Designing an antibody against a plant glutaredoxin

The antibody covers a largely helical surface of a glutaredoxin from Pentapetalae. Hydrophobic side chains from neighbouring helices form a patch there, bordered by loops and by a stretch rich in basic residues.

Target sequence: MIYMKGVPDLPRCGFSSLAVRVLKEYSIPISARNILENVELKNAVKAYSNWPTFPQIFIKGEFIGGSDIILNMHQNGELKEKLKDIMGGSEKAE

Starting antibody Fv: VH: QVQLQQSGAELVKPGASVKISCKASGYTSTTSMMNWVKQRPGKGLEWIGQILPNFDLTNYNGKFKGKATLTADKSSSTAYMQFSSLTSEDSAVYFCARLEGIGFRIRFYWGQGTTLTVSS VL: DIQMTQTTSSLSASLGDRVSISCRASQDIDIAANWYQQKPDGTVKLLIHYSKNLASGVPSRFSGSGFGTDYSLTITNLEQEDIATYFCQQLYLLPETFGAGTKLEIK

Co-folded model of the target and the binder:
């Protein structure tokens, strides 16, 4: 799940565009919520994650971080490992 | 410390093209975006666009889409901005600015500026 | 596009003074506001990021505040080196936009 400004086909900020681009390196469905449509959702996600900015990426219900964190995890192989169970060519997704 | 060195001033005729370079040196992060900004006297600052070299990802201000083209050479740590069909409205100082950071720990480094003069 | 308005184009003050520079966004930008200093020689530096966070190497006499649509930069104990133009910027939505700037002069 990604909470972002805009949608994956039309990101509305640079960090949201980067996050989507990183996730597209993997054969996964991208579940997204556009926080620009709902101020209550925006505030609830910030409170839950204790993170003040968007995008916010969750994998299997765990808050992972923003676009810079998942890019770093992509480059060191950690993101592939986190997504291994979800990847469309390997196992069942949830 | 990141240092950004831009190419020198340009004097060109209307209708020409120009390519401005911005080379990063020093210790750099892999989580960086190179931004380009236009400054005209009395007009303030205008964001042109950004490039994320690792992904060949670009975001443009719609005002500059079709006018400016952003590219990068990852091996030389150099970003480029090319203008086409220049007019006198394009005369300005152009800055590259490198955004690096994680969450609230962002750093923003600016080049020295490149003066472009379009003169008939 | 989100407009950033700095209604004060120039400001005159004395050494040691406290000044505040205001910036208003045309919509809620959720603390995504930066402040930059441009010296007379044209060099630009980040002062404040995300409304209130002091950038590395910036003196503590600079501070930022604000939320929603209203943001400010405050400089205390003004020094000669603070002669500059100060810009706010929003990073909430593309395209990123800047205020017109506030020129600070010292009497």
């Amino acid at each position: 799940m990604i909470y972002m400004k805009g949608v994956p086909d039309l990101p509305r900020c640079g960090f949201s565009s980067l996050a989507v681009r990183v996730l597209k390196e993997y054969s996964i469905p991208i579940s997204a919520r556009n926080i620009l449509e709902n101020v209550e959702l925006k505030n609830a996600v910030k409170a839950y994650s204790n993170w003040p900015t968007f995008p916010q990426i969750f994998i299997k219900g765990e808050f992972i971080g923003g676009s810079d964190i998942i890019l770093n995890m992509h480059q060191n192989g950690e993101l592939k490992e986190k997504l291994k169970d979800i990847m469309g060519g390997s196992e069942k997704a949830e | 410390q990141v240092q950004l060195q831009q190419s020198g001033a340009e004097l060109v005729k209307p209708g020409a093209s120009v390519k401005i370079s911005c080379k990063a040196s020093g210790y750099t992060s892999t989580t960086s975006m190179m931004n380009w900004v236009k400054q005209r006297p009395g007009k303030g600052l205008e964001w042109i666009g950004q490039i994320l070299p690792n992904f060949d990802l670009t975001n443009y201000n719609g005002k500059f889409k079709g006018k400016a083209t952003l590219t990068a050479d990852k091996s030389s740590s150099t970003a480029y901005m090319q203008f086409s069909s220049l007019t006198s409205e394009d005369s300005a100082v152009y800055f590259c600015a490198r955004l690096e950071g994680i969450g609230f720990r962002i750093r923003f480094y600016w080049g020295q500026g490149t003066t472009l003069t379009v003169s008939s | 596009d989100i407009q950033m308005t700095q209604t004060t184009s120039s400001l005159s003050a004395s050494l040691g003074d406290r000044v505040s520079i205001s910036c208003r966004a045309s919509q809620d930008i959720d603390i995504a506001a930066n402040w930059y200093q441009q010296k007379p020689d044209g060099t630009v530096k980040l002062l404040i990021h995300y409304s209130k966070n002091l950038a590395s190497g910036v003196p503590s006499r600079f501070s930022g505040s604000g939320f929603g649509t209203d943001y400010s930069l405050t400089i205390t104990n003004l020094e000669q080196e603070d002669i500059a133009t100060y810009f706010c910027q929003q990073l909430y939505l593309l395209p990123e936009t800047f205020g017109a700037g506030t020129k600070l002069e010292i009497k």

Residues are numbered sequentially along each chain. All structures and binding outcomes here are computed predictions, not measurements.

Trial 1. How does a variant with heavy-chain M33F and light-chain Y92W bind compared with the starting design?

Result: It is predicted to bind more tightly, and both substitutions are kept. The larger tryptophan preserves the contacts with target K5 and L36 and also reaches I35 and K42. Heavy-chain residue 33 shifts from target F15 to G14 and L18. Broader packing at either site could explain the gain.

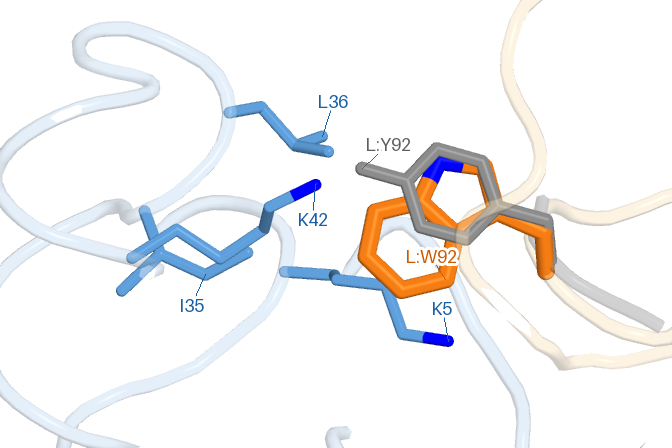
Light-chain Y92W, with the old side chain gray, the new one orange, and target K5, I35, L36 and K42 blue. Throughout, dashed lines are the polar contacts of just the one model drawn; a bond that most other predictions lack is treated as absent in the text.

Trial 2. Is the effect of heavy-chain L57S with light-chain D28E/I31V/L93F on affinity positive, negative or null?

Result: Strongly negative, as predicted. Heavy-chain L57 lay against target S17 and L18, and light-chain L93 against target K5, R12 and L36. The variant cannot be placed reliably, so its contacts offer no explanation.

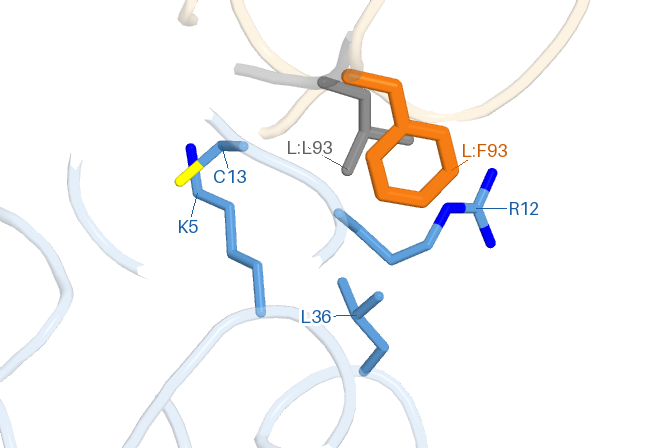
Light-chain L93F beside target K5, R12, C13 and L36.

Trial 3. Does heavy-chain F33I with light-chain L93H disrupt association with the target?

Result: Yes, modelled association is severely disrupted. The old side chains touched target G14 and L18, and K5, R12 and L36, respectively, and no trustworthy complex emerges for the new ones. A ring at light-chain 93 is again a suspect.

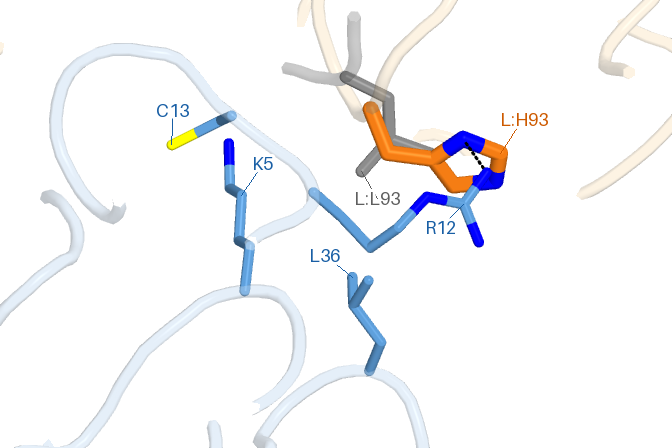
Light-chain L93H beside target K5, R12, C13 and L36.

Trial 4. Does heavy-chain L57T with light-chain L91Y weaken or strengthen binding?

Result: It weakens predicted binding. Threonine gives up leucine's packing against target S17 and L18, while the bulkier light-chain residue 91 still only grazes target K5. Either substitution could be responsible.

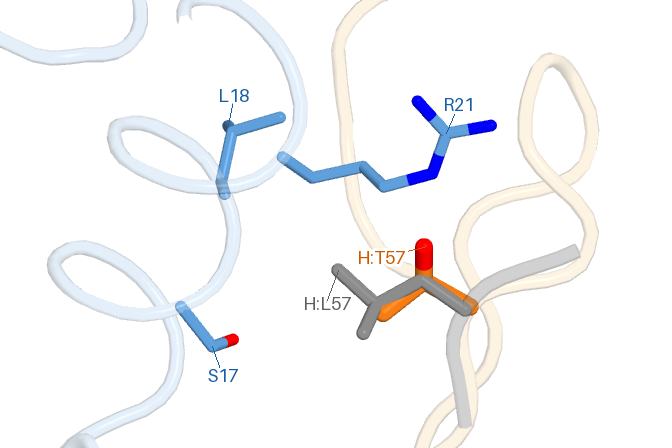
Heavy-chain L57T beside target S17, L18 and R21.

Trial 5. How does heavy-chain T30S with light-chain L94I compare with the best design so far?

Result: It is expected to bind about equally and is not kept. Serine adds a hydrogen bond to target Q75. Isoleucine retains the backbone hydrogen bond with target R12 but loses G14.

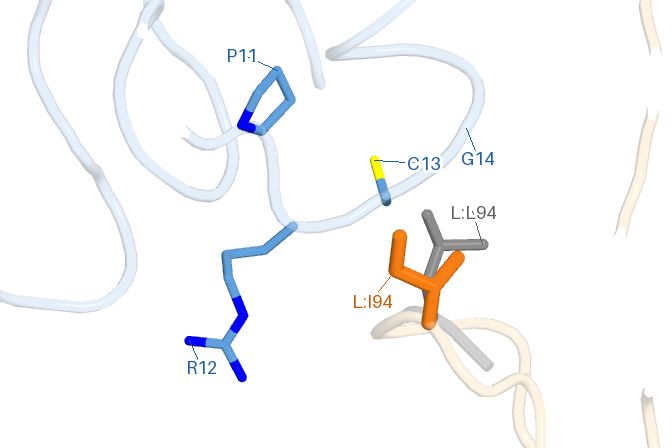
Light-chain L94I beside target R12, C13 and G14.

Trial 6. Is the effect of heavy-chain L52V/F55Y positive, negative or null?

Result: Essentially null in the prediction, so neither stays. The shorter valine withdraws from target L18. Tyrosine hydrogen-bonds to target H74 but loses the E25 contact and the backbone bond to R21, so gains and losses may cancel.

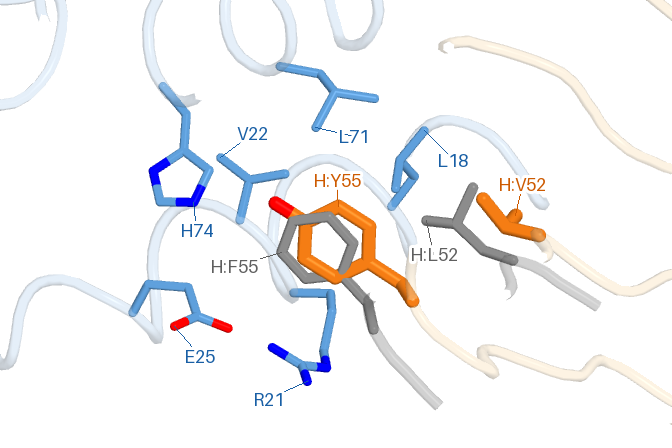
Heavy-chain L52V/F55Y beside target L18, R21, E25 and H74.

Trial 7. Does heavy-chain S29V/L57Q disrupt association?

Result: No, computed association is about unchanged, and the pair is set aside. Valine loses a faint contact with target Q75, and glutamine no longer packs against target S17 and L18. That leucine packing therefore seems dispensable.

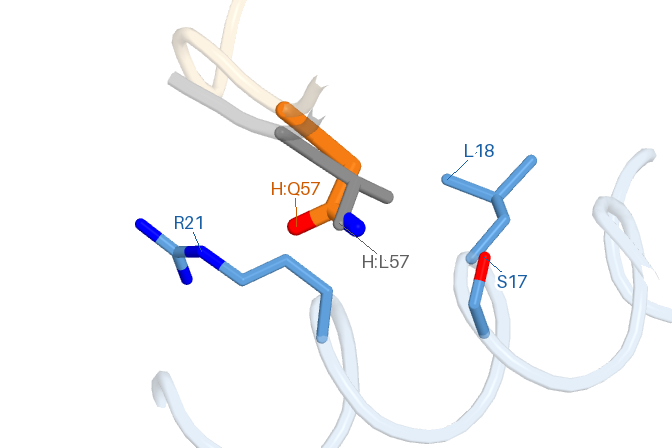
Heavy-chain L57Q beside target S17, L18 and R21.

Trial 8. Does light-chain W92Y/L93Y weaken or strengthen binding?

Result: It greatly weakens predicted binding. Residue 92 loses target I35 and K42, and residue 93 loses target K5. The reversion may contribute, but another steep fall with a ring at 93 suggests that this spot suits aromatics poorly.

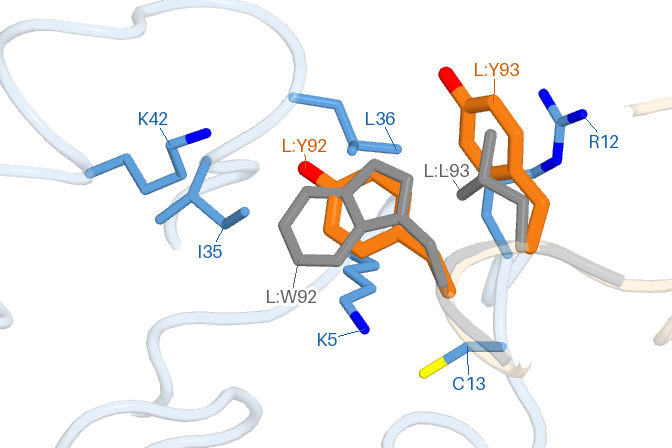
Light-chain W92Y/L93Y beside target K5, R12, I35, L36 and K42.

Trial 9. How does the heavy-chain L52F/I102G variant bind compared with the best design so far?

Result: More tightly, as modelled, and both carry forward. Phenylalanine spans target L18 and L71, where leucine reached only L18. Glycine trades packing against target N72 for a backbone hydrogen bond to D68, perhaps by letting the loop settle closer.

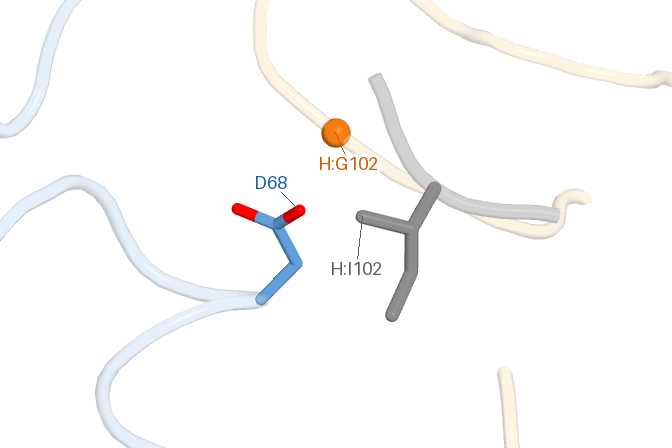
Heavy-chain I102G beside target D68, with the old binder laid onto the new pose.

Trial 10. Is the effect of heavy-chain N54V/G102D positive, negative or null?

Result: About null for predicted affinity, and neither is kept. Valine loses a marginal contact with target Q75. Aspartate keeps the backbone bond to target D68 and adds packing there, which may offset bringing like charges together.

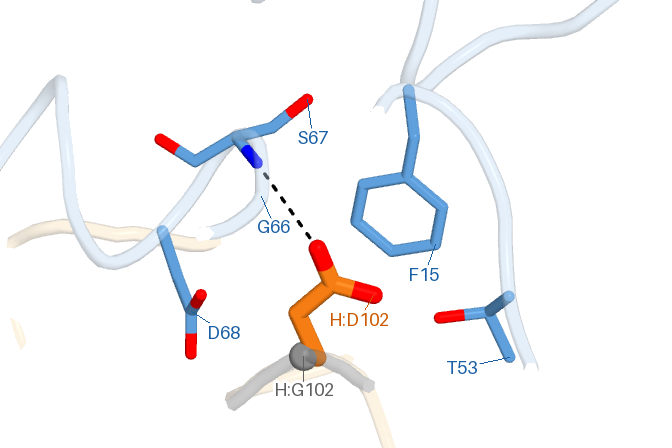
Heavy-chain G102D beside target F15, T53 and D68.

Trial 11. Does heavy-chain T31L/G103Y with light-chain A32E/L93I disrupt association?

Result: No, predicted association is promoted, and all four are adopted. Tyrosine lies against target P52 and T53, where glycine offered little. Glutamate forms a salt bridge with target K5 that alanine could not. Isoleucine holds target R12 and L36 but releases K5, and heavy-chain residue 31 stays peripheral. The new ring and salt bridge are plausible contributors, though neither is tested alone.

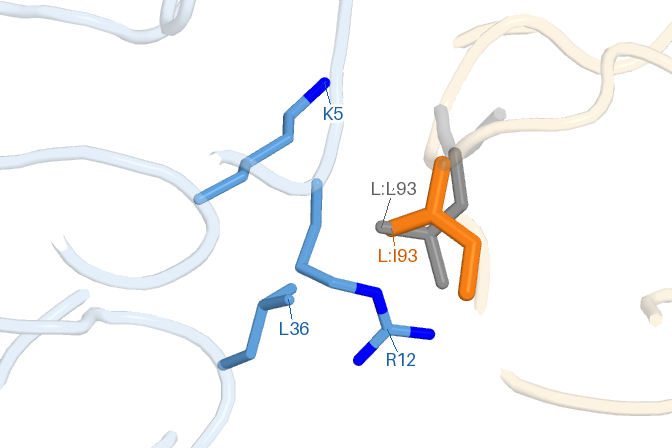
Light-chain L93I beside target K5, R12 and L36.

Trial 12. Does light-chain L91A/L94N weaken or strengthen binding?

Result: Neither; modelled binding holds steady, and the pair is dropped. Alanine, like leucine, only brushes target K5. Asparagine preserves the packing against target R12 and C13, along with the backbone bond to R12, which needs no particular side chain.

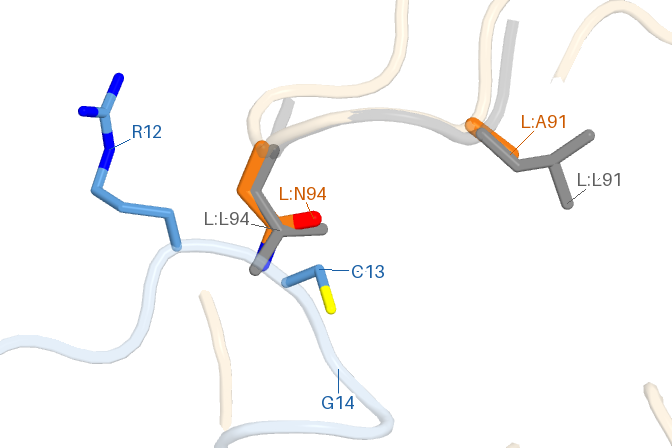
Light-chain L91A/L94N beside target R12, C13 and G14.

Trial 13. How does the light-chain D28Y/L94G variant bind compared with the best design so far?

Result: It is predicted to bind more weakly. Tyrosine gains packing and a hydrogen bond at target K42, which aspartate scarcely reached. Glycine keeps the backbone bond but loses the packing against target R12 and C13, suggesting that residue 94 needs a side chain.

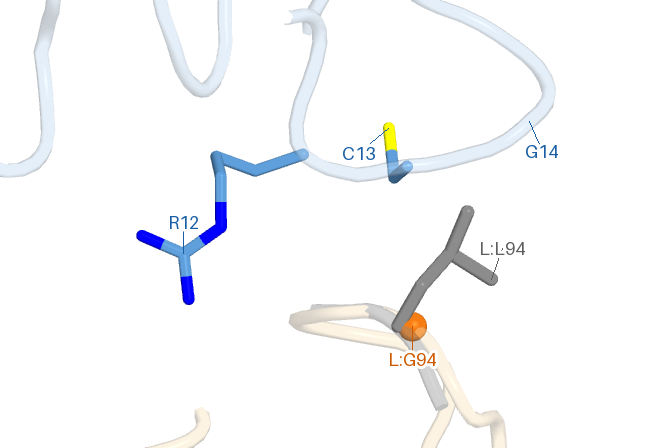
Light-chain L94G beside target R12, C13 and G14.

Trial 14. Is the effect of heavy-chain F33Y/F52Y/Y103F with light-chain E32Q positive, negative or null?

Result: Negative for computed affinity. In the heavy chain, residue 33 gains a hydrogen bond to the target G14 backbone, 52 loses target L71, and 103 packs as before. Neutral glutamine forfeits the salt bridge with target K5. The losses probably outweigh the new bond.

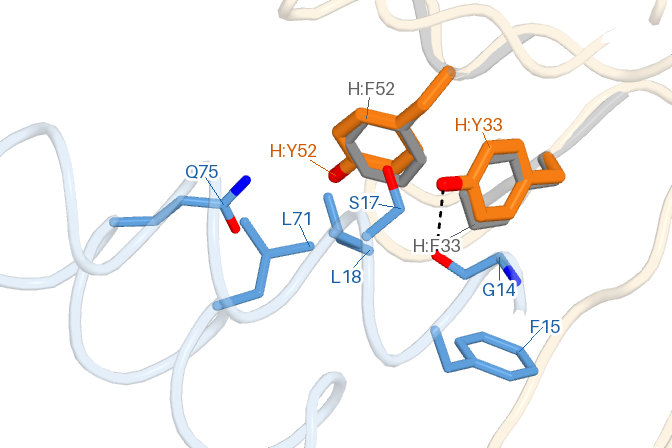
Heavy-chain F33Y/F52Y beside target G14, L18 and L71.

Trial 15. Does heavy-chain N54L with light-chain L94N disrupt association?

Result: No, association is predicted to improve, and both are kept. Leucine lightly touches target L71 and Q75, where asparagine had no lasting contact. Light-chain N94 keeps the backbone bond with target R12 but packs only against C13. These small shifts do not clearly explain the gain.

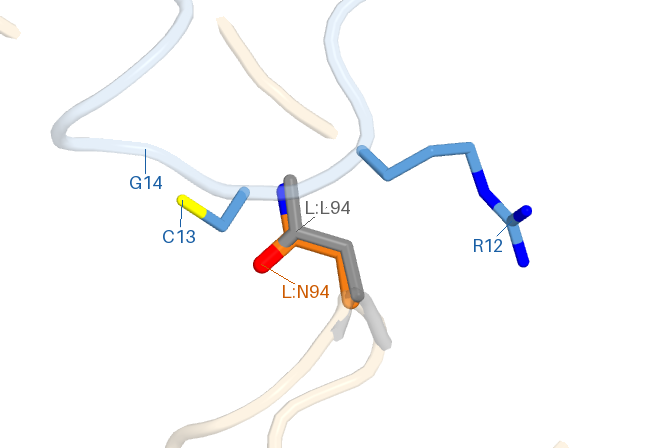
Light-chain L94N beside target R12, C13 and G14.

Trial 16. Does heavy-chain F52R/L54I/G101N/F104P weaken or strengthen binding?

Result: It weakens modelled binding. Arginine gains a salt bridge with target D68 but loses L71, and proline largely surrenders the packing against target W51. Isoleucine settles against target Q75, while asparagine only skims F15 and D68. Removing the aromatic rings may cost more than the charge pair returns.

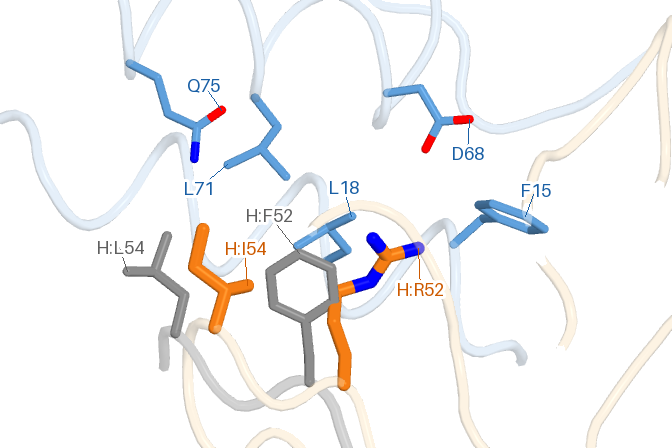
Heavy-chain F52R/L54I beside target L18, D68, L71 and Q75.

Trial 17. How does heavy-chain L57V/N59Q with light-chain Y50P/I93D compare with the best design so far?

Result: It is expected to bind more weakly. Valine swaps target L18 for R21, and glutamine adds target P11 and C13 while still bonding to S17. Proline abandons target T53, and aspartate replaces packing against target R12 and L36 with a salt bridge to R12. Again, new polar contacts apparently fail to repay lost packing.

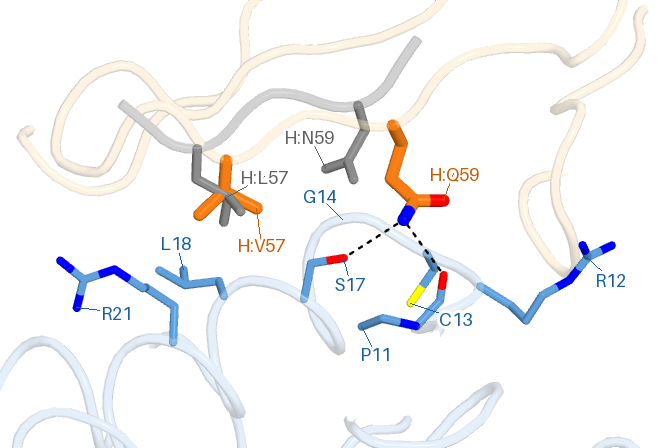
Heavy-chain L57V/N59Q beside target P11, C13, S17, L18 and R21.

Trial 18. Is the effect of heavy-chain G101L with light-chain E96F positive, negative or null?

Result: Negative in the prediction. Where there was little contact, leucine now meets target F15 and D68, and phenylalanine meets target C13. However, heavy-chain Y103 loses target P52 and T53, perhaps because replacing glycine reshapes its loop.

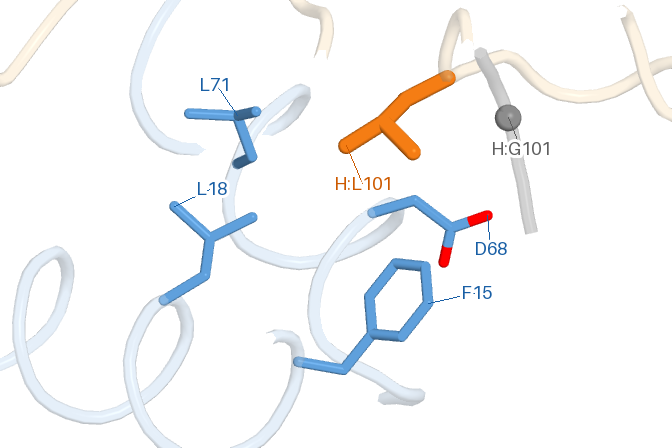
Heavy-chain G101L beside target F15, L18, D68 and L71.

The best design overall comes from trial 15. It carries heavy-chain T31L/M33F/L52F/N54L/I102G/G103Y and light-chain A32E/Y92W/L93I/L94N, and is predicted to bind far better than the start, with a confidently modelled interface.

Final sequence: VH: QVQLQQSGAELVKPGASVKISCKASGYTSTLSFMNWVKQRPGKGLEWIGQIFPLFDLTNYNGKFKGKATLTADKSSSTAYMQFSSLTSEDSAVYFCARLEGGYFRIRFYWGQGTTLTVSS VL: DIQMTQTTSSLSASLGDRVSISCRASQDIDIEANWYQQKPDGTVKLLIHYSKNLASGVPSRFSGSGFGTDYSLTITNLEQEDIATYFCQQLWINPETFGAGTKLEIK

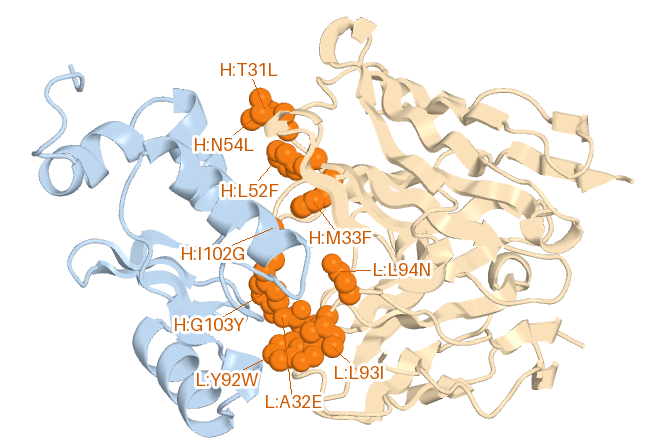
The final complex, with the target pale blue, the binder pale orange, and side chains that differ from the start as orange spheres.

What, then, does this target want? On the helical patch around target F15, L18 and L71, the predictions favor phenylalanines at heavy-chain 33, 52 and 55. Against target W51, P52 and T53, they favor aromatics at heavy-chain 103 and 104, preceded by glycines at 101 and 102.

In the light chain, they favor acidic residues at 28, 30 and 32 facing target K42, K46 and K5, and tryptophan at 92 reaching target I35 and L36. Leucine or isoleucine suits 93, while 94 accepts leucine, isoleucine or asparagine as its backbone bonds to target R12.

Because substitutions came in groups, each preference is an inference. The predictions argue most strongly against rings at light-chain 93, and also against glycine at light-chain 94 and against trading hydrophobic packing for a salt bridge.